# Fitting an antibody to the surface of RsfS

The surface covered by this antibody combines several beta strands, a helical stretch near the end of the chain and the loops around them. It belongs to the ribosomal silencing factor RsfS from Wolbachia, and it mixes greasy side chains with charged ones.

Target sequence: MEFIKDRIKSIIDQNKGHNIITFDVGDRTIIAKHIVIASGDSNRHVKALAEHIVKDLKRYYKIEIEGMHDGNWVVLSFQDIMVHIFKPEVREYYKIEALWQ

The binder is an antibody Fv, made of heavy and light variable domains.

Starting sequences: VH: EVQLLESGGGLVQPGGSLRLSCAASGFTFKTYLMSWVRQAPGKGLEWVSSITTVRDSTYYADSVKGRFTISRDNSKNTLYLQMNSLRAEDTAVYYCARGESLYGLGPGGMDVWGQGTTVTVSS VL: QAVLTQPASLSASPGASASLTCTLRSGISVGSLTIYWYQQKPGSPPQYLLRYFSDSIKQQGSGVPSRFSGSKDASANAGILLISGLQSEDEADYYCMIWHDRLGVFGGGTKLTVL

Predicted starting complex, target first:
Amino acid sequence: MEFIKDRIKSIIDQNKGHNIITFDVGDRTIIAKHIVIASGDSNRHVKALAEHIVKDLKRYYKIEIEGMHDGNWVVLSFQDIMVHIFKPEVREYYKIEALWQ
Amino acid sequence: EVQLLESGGGLVQPGGSLRLSCAASGFTFKTYLMSWVRQAPGKGLEWVSSITTVRDSTYYADSVKGRFTISRDNSKNTLYLQMNSLRAEDTAVYYCARGESLYGLGPGGMDVWGQGTTVTVSS
Amino acid sequence: QAVLTQPASLSASPGASASLTCTLRSGISVGSLTIYWYQQKPGSPPQYLLRYFSDSIKQQGSGVPSRFSGSKDASANAGILLISGLQSEDEADYYCMIWHDRLGVFGGGTKLTVL
């Protein structure tokens, strides 16, 4: 699991995503053990970041995707990992990282 | 209005099978973890099974593992519980419950419950 | 030993407070877990009350009065549901629940009587 998180962070970083934060949420929820949060600069950039992650991992995992149509907030889920990719203003509005501190 | 409506309960002999359904409405079903919780007559709550939004990952109580199968059909907004090799101790009211959302913004527990459907396993 | 232990019954007077405990067995620390609380009245499904991890990470269920609150007692290794200003409609069964190793676990429940 650690190397998958590092791979996701690397993909985001290599494609100019920013403000990457990770949380190990353990048994606080059943939906995931690891949360990755990142930002893209625009709707298109957010979608591109998500597409790069999916392209790299889809041959190994079934990935559930939400929000790809709009690109304001895309959620990727697979294994025990949940990835949130936001436009910066949407991220600031929802402040979801506070839920996982 | 968020609603969950269970069906498929009934009287069945030991060793028999039943399939429970839970019709969901008033929310985006596919983004929520869903659970079955049961309650034997005069007894407390027992978690039975949960299914996530991702890859339909499934989790089971030890008491039902190998005999029960949770599933969902997101196109029909319906949760299922296939119950095989039923035993007298499976006699209970079975509740469908909505759990944590994909976004992690909802309650962590089970915030909406159905009315329940009764399963009686008796000779 | 049960994973979660709740006293079977508790009585308190109207207007008083009731402190309902949910004790984890040895080897499981209350400090690392979210405790979920549910109320159930006769003939009805359970209703979600609240969850508590810490004072900064907690959530009140929709429509649940503020007189219901959660806490933890680390020395007793227990989650606590406090009901202040008890009313007759608070008479119910109360269950705690945790997720432990990806499994849901309920306590045995406490019957609260308001006399």

All structures and binding outcomes here are computed, and none was measured in an experiment. Each trial adds one or more mutations to the parent, meaning the best design so far, and is compared with it. Antibody residues are labelled heavy or light, and all others belong to the target. Numbering runs sequentially along each chain and follows no antibody scheme.

## The heavy-chain loops

Trial 1 makes heavy E100R, reversing a charge in CDR-H3. The starting design has no reliable placement on the target, so the glutamate's partners are unknown. The variant ranks lower. Its placement is also uncertain, leaving no contacts to explain the drop.

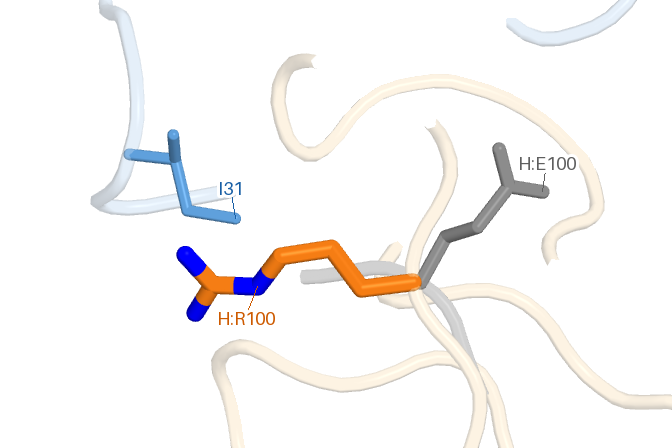
Heavy E100R near target Ile31, with the old binder laid onto the new pose; close-ups show the old side chain in gray, the new in orange and target residues in blue. Only one of the repeated predictions is pictured each time, with dashes for its possible hydrogen bonds; the text counts only contacts that most of the models share.

Trial 2 tries heavy V54P in CDR-H2, where the valine likewise has no assignable contacts. This design comes out ahead in the prediction and becomes the parent. The complex now has a credible arrangement, with the proline resting against strand residues Glu64 and Ser77. Proline restricts the backbone, so it may hold the loop in a shape that suits this surface.

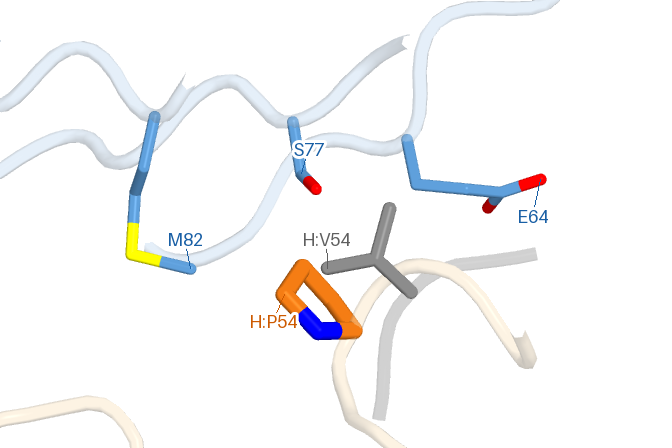
Heavy V54P beside target Glu64, Ser77 and Met82, with the old binder laid onto the new pose.

## Around the Ile30 loop and the target's tail

In trial 3, light W99D replaces a CDR-L3 tryptophan that lies against target Ile30. Predicted affinity decreases sharply, and the antibody can no longer be placed reliably. A small, charged aspartate is probably a poor substitute for a broad ring covering a hydrophobic side chain.

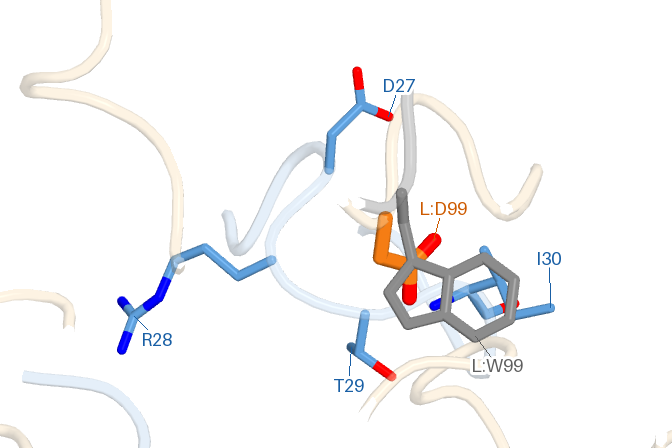
Light W99D near target Thr29 and Ile30, with the variant laid onto the parent's pose.

Trial 4 pairs heavy G108D with light I57N. The CDR-H3 glycine has no consistent partner, while the CDR-L2 isoleucine leans on Leu99 and Gln101 at the target's tail. The pair ranks far higher, and both mutations are carried forward.

Light Asn57 hydrogen-bonds to the Leu99 backbone, and heavy Asp108 just grazes Ile31. Elsewhere, heavy Leu33 and heavy Thr52 settle against Ile31, heavy Leu102 moves from Glu66 and Val75 to Trp73, and heavy Glu100 loses its hydrogen bond to Thr29. The gain may reflect this broader reseating, and neither mutation can take the credit alone.

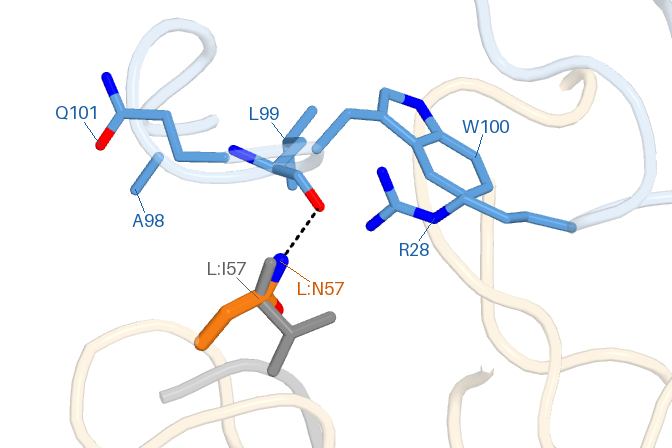
Light I57N among target Ala98, Leu99, Trp100 and Gln101.

Trial 5 makes light R102K in CDR-L3. The arginine hydrogen-bonds to the Ile30 backbone but sits near another positive charge, target Lys33. Predicted affinity is essentially unchanged, so the parent stays. The lysine forms a salt bridge with Asp80 and light Trp99 picks up Thr29, suggesting an even trade of interactions.

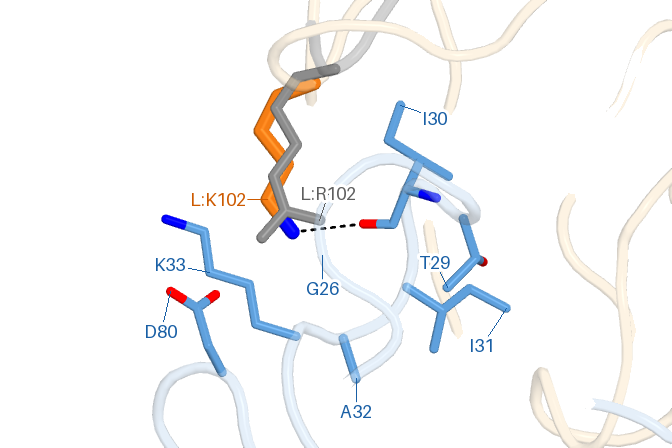
Light R102K with target Ile30, Lys33 and Asp80.

## The hydrophobic patch and nearby Glu66

Trial 6 introduces heavy L105P. This CDR-H3 leucine nestles among Trp73, His84, Phe86, Ile96 and Leu99, where strands meet helix, and its backbone hydrogen-bonds to Trp100. The mutation is predicted to destabilize the complex severely, and no dependable pose remains. Proline has less reach, lacks a backbone NH and constrains the loop, any of which could spoil the fit.

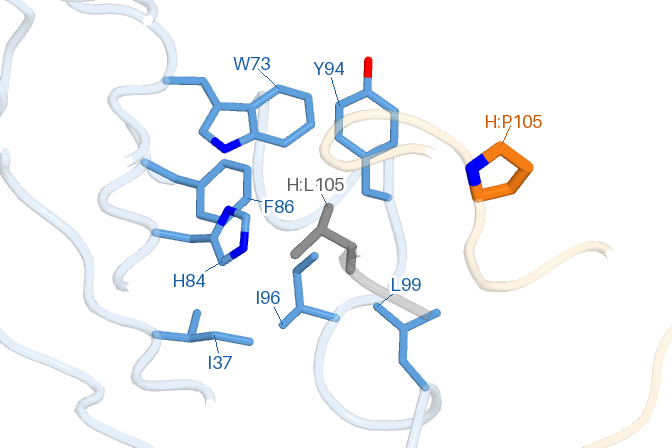
Heavy L105P near target Trp73, Phe86 and Ile96, with the variant laid onto the parent's pose.

Trial 7 combines heavy K30Y with heavy L105Y, changing that same leucine and a CDR-H1 lysine that forms a salt bridge with Glu66. The variant comes out far behind in the prediction. Its position on the target is unresolved, so the cause could be the lost charge, the added bulk or both.

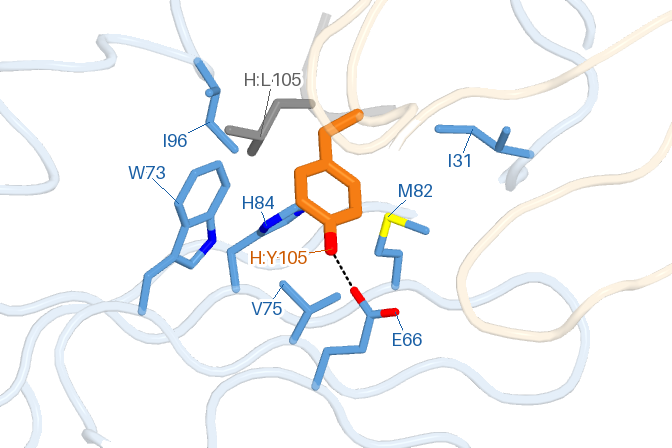
Heavy L105Y with target Trp73, Val75, His84 and Ile96.

Trial 8 changes only the lysine paired with Glu66, through heavy K30I. This is predicted to impair binding greatly. Isoleucine still touches Glu66 but cannot complement its charge, and heavy Tyr103 also loses its hydrogen bond to that glutamate. The lysine's salt bridge appears to supply something that simple contact does not.

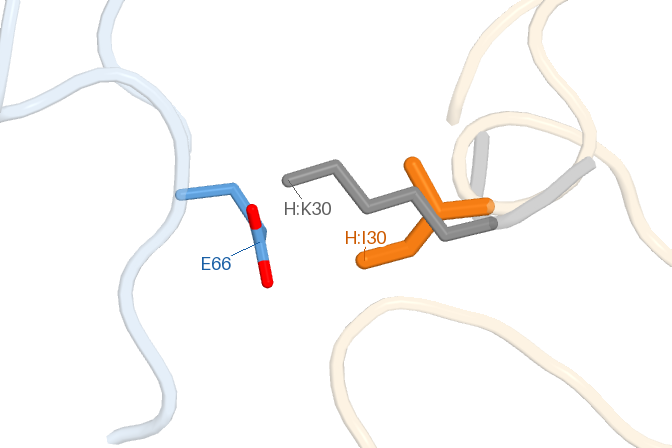
Heavy K30I next to target Glu66.

In trial 9, heavy P107L replaces a CDR-H3 proline that rests on Trp100. The design ranks much lower. Leucine reaches both Leu99 and Trp100, and light Leu33 closes on Asp27, but heavy Leu33 leaves Ile31 and heavy Leu102 leaves Trp73 and Tyr94. The proline probably maintains a loop shape that positions other residues, so a local gain in contact comes at a wider cost.

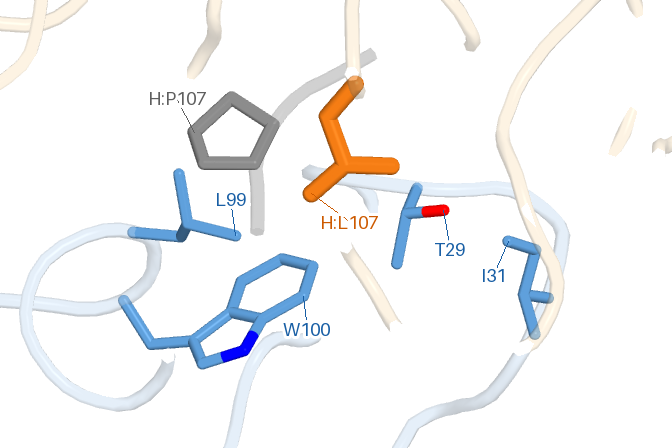
Heavy P107L with target Ile31, Leu99 and Trp100.

Trial 10 makes three heavy-chain mutations: R55S, L102N and L105N. Heavy Arg55 lies along Glu64, Ser77, Phe78 and Gln79, hydrogen-bonding to the Gln79 backbone. Heavy Leu102 covers Trp73 and Tyr94, and heavy Leu105 fills the adjoining hydrophobic patch.

Predicted affinity decreases steeply. The serine keeps only Glu64, heavy Asn102 only Trp73, and heavy Asn105 only Trp73 and Ile96. New light-chain contacts with Asp27 and Thr29 do not compensate. Small polar residues likely cover this surface too thinly, though their separate costs are unknown.

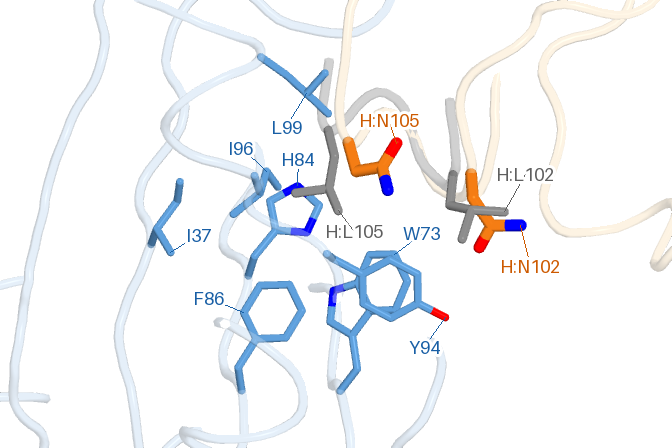
Heavy L105N and L102N with target Trp73, Phe86, Tyr94 and Ile96.

Trial 11 joins heavy L105Y, at the hydrophobic patch, to light L33Y, where the CDR-L1 leucine only brushes Asp27. The combination ranks lower than the parent. Heavy Tyr105 keeps the backbone bond to Trp100 and adds Tyr94, but gives up His84 and Phe86. Light Tyr33 lies against Asp27, light Trp99 gains Thr29, and heavy Arg55 loses Ser77. Tyrosine may fit the patch less well than leucine, but this trial does not isolate it.

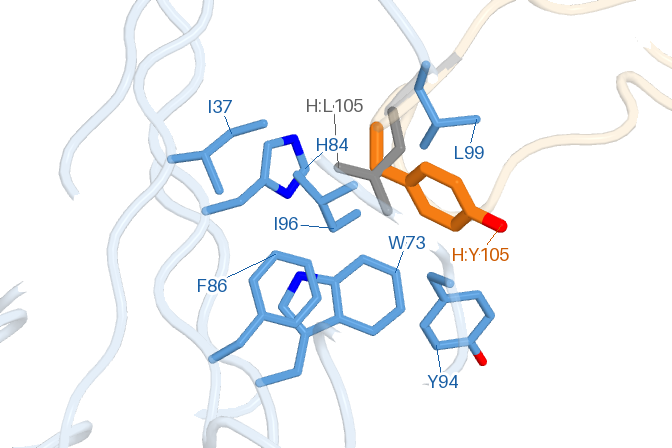
Heavy L105Y among target Trp73, His84, Phe86 and Tyr94.

## Asp27, the tail and the strand face

Trial 12 makes light L33K alone, again replacing the leucine that skims Asp27. Predicted affinity increases, and this variant becomes the parent. The lysine hydrogen-bonds to the Asp27 backbone. A flexible, positive side chain plausibly suits this acidic loop position better than a hydrocarbon does.

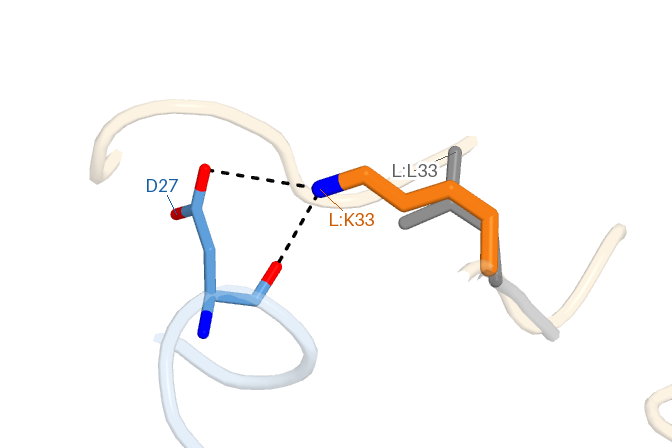
Light L33K beside target Asp27.

Trial 13 brings together heavy L102Y, light Y36F and light N57Y. In this parent, heavy Leu102 contacts Trp73 and Tyr94, light Tyr36 grazes Arg28, and light Asn57 hydrogen-bonds to the backbone of Gln101. The set is predicted to destabilize the complex substantially.

Heavy Tyr102 lies instead against Glu66, Val75 and Met82, forming a hydrogen bond to Glu66 while heavy Tyr103 loses its own. Light Phe36 has no lasting contact, and light Tyr57 trades the backbone bond for contact with Leu99 and Trp100. Heavy Leu33 and heavy Thr52 leave Ile31, and heavy Glu100 regains Thr29. Much of the reseating seen in trial 4 is reversed, which may explain the loss.

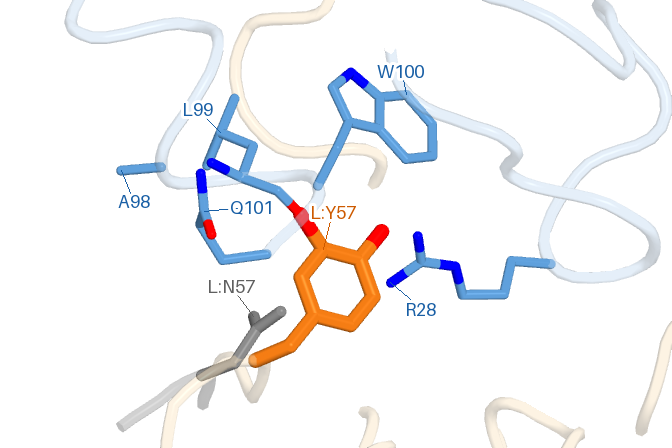
Light N57Y with target Leu99, Trp100 and Gln101.

Trial 14 combines heavy L102P, light N57S and light R102K. The leucine contacts Trp73 and Tyr94, the asparagine bonds to the Gln101 backbone, and the arginine now pairs with Asp80 while remaining near target Lys33. Together they are predicted to improve binding, and all three pass into the parent.

Heavy Pro102 retains both aromatic partners. Light Ser57 hydrogen-bonds to the backbones of Ala98 and Leu99 and touches Gln101. Light Lys102 keeps the salt bridge and meets Ile30, while heavy Pro54 gains Met82. A stiffer loop, a closer polar fit at the tail or less charge repulsion could each contribute, although light R102K alone was neutral in an earlier parent.

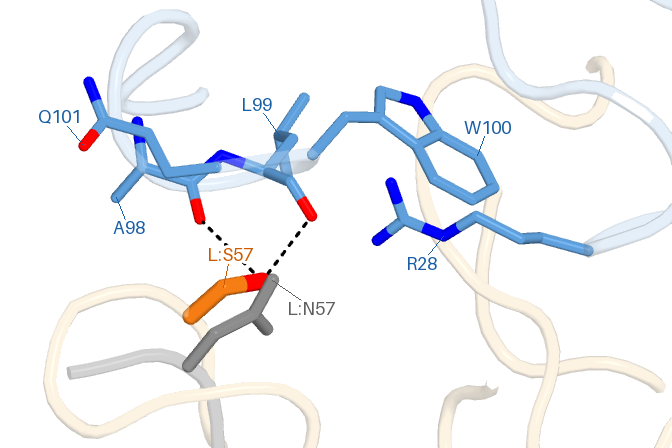
Light N57S with target Ala98, Leu99 and Gln101.

## From the isoleucine pair to Trp73

Trial 15 makes heavy L33R, replacing a CDR-H1 leucine that sits against Ile30 and Ile31. The variant falls far behind in the prediction. Arginine retains only Ile30, heavy Pro54 loses Met82, and heavy Arg55 no longer lies against Phe78 and Gln79. A long, charged side chain probably fits poorly at the greasy isoleucine pair and disturbs neighbouring CDR-H2.

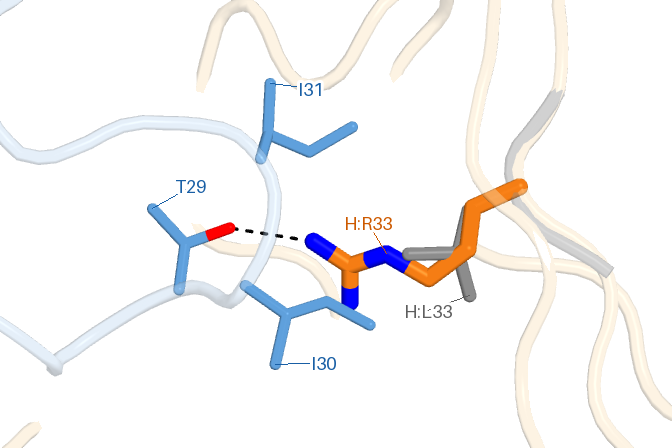
Heavy L33R near target Thr29, Ile30 and Ile31.

In trial 16, light F53Y adds a hydroxyl to a CDR-L2 ring that contacts Arg28 and Gln101. The two designs rank about level, and the parent is kept. Tyrosine has the same partners, suggesting that the ring does the work and the hydroxyl adds little.

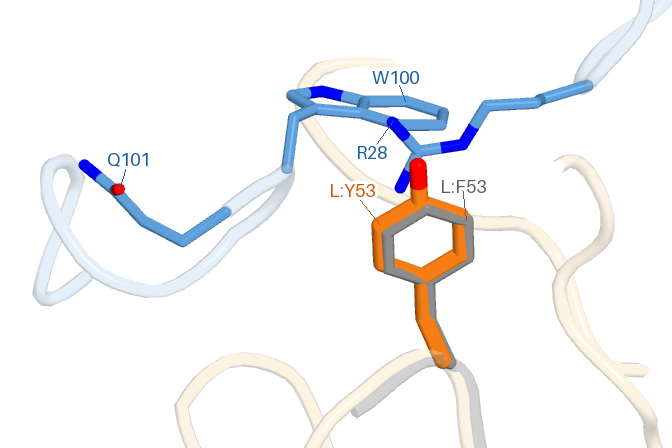
Light F53Y with target Arg28, Trp100 and Gln101.

Trial 17 tests heavy Y103L. The tyrosine lies over Glu66, Trp73 and Val75 and hydrogen-bonds to Glu66. Predicted affinity holds roughly steady, and the mutation is not adopted. Leucine touches the same residues without the hydrogen bond, while heavy Pro54 loses contact with Glu66. Covering this surface seems to matter more than the hydroxyl's bond.

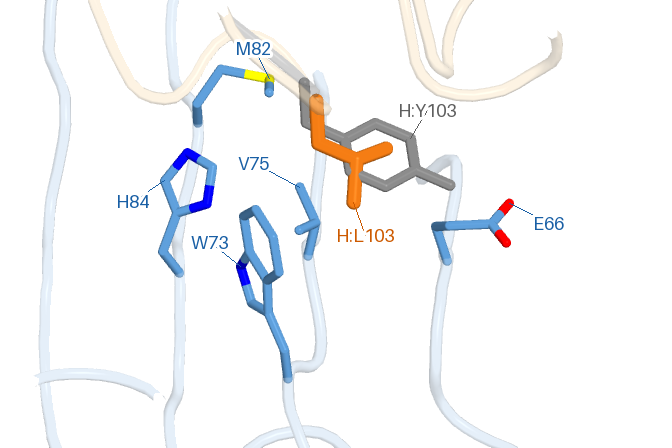
Heavy Y103L with target Glu66, Trp73 and Val75.

## The interface as a whole

The best design is the one from trial 14, which ranks far higher than the start and has a confidently predicted interface. It carries heavy V54P, L102P and G108D, together with light L33K, I57S (by way of asparagine) and R102K.

Final sequences: VH: EVQLLESGGGLVQPGGSLRLSCAASGFTFKTYLMSWVRQAPGKGLEWVSSITTPRDSTYYADSVKGRFTISRDNSKNTLYLQMNSLRAEDTAVYYCARGESPYGLGPDGMDVWGQGTTVTVSS VL: QAVLTQPASLSASPGASASLTCTLRSGISVGSKTIYWYQQKPGSPPQYLLRYFSDSSKQQGSGVPSRFSGSKDASANAGILLISGLQSEDEADYYCMIWHDKLGVFGGGTKLTVL

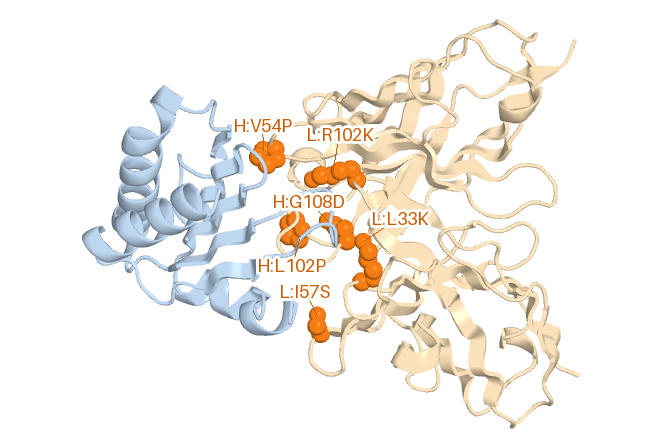
The whole final complex, with the target in pale blue, the binder in pale orange and side chains that differ from the start as orange spheres.

The predictions favor a well-fitted hydrophobic centre. Leucine at heavy 105 fills the patch around Trp73, Phe86 and Ile96, and every variant with proline, asparagine or tyrosine there ranks lower, though only proline was tested alone. Heavy 103 accepts tyrosine or leucine, and the favored designs have leucine or proline at heavy 102. Heavy Leu33 and light Trp99 cover the Ile30 loop, while prolines at heavy 54 and 107 probably contribute loop shape as well as contact.

Around that centre, the predictions favor polar partners. Heavy Lys30 pairs with Glu66, light Lys33 forms both a backbone hydrogen bond and a salt bridge with Asp27 in the final model, and lysine or arginine at light 102 meets Asp80. Light 53 takes either phenylalanine or tyrosine. Combined mutations also point, less firmly, to a long arginine at heavy 55 and a small hydrogen-bonding residue at light 57.

The changes to avoid, by these predictions, are charges at heavy 33 or light 99, removal of the positive charge at heavy 30, and larger side chains that gain a local contact while pulling other residues off Ile31 and Trp73.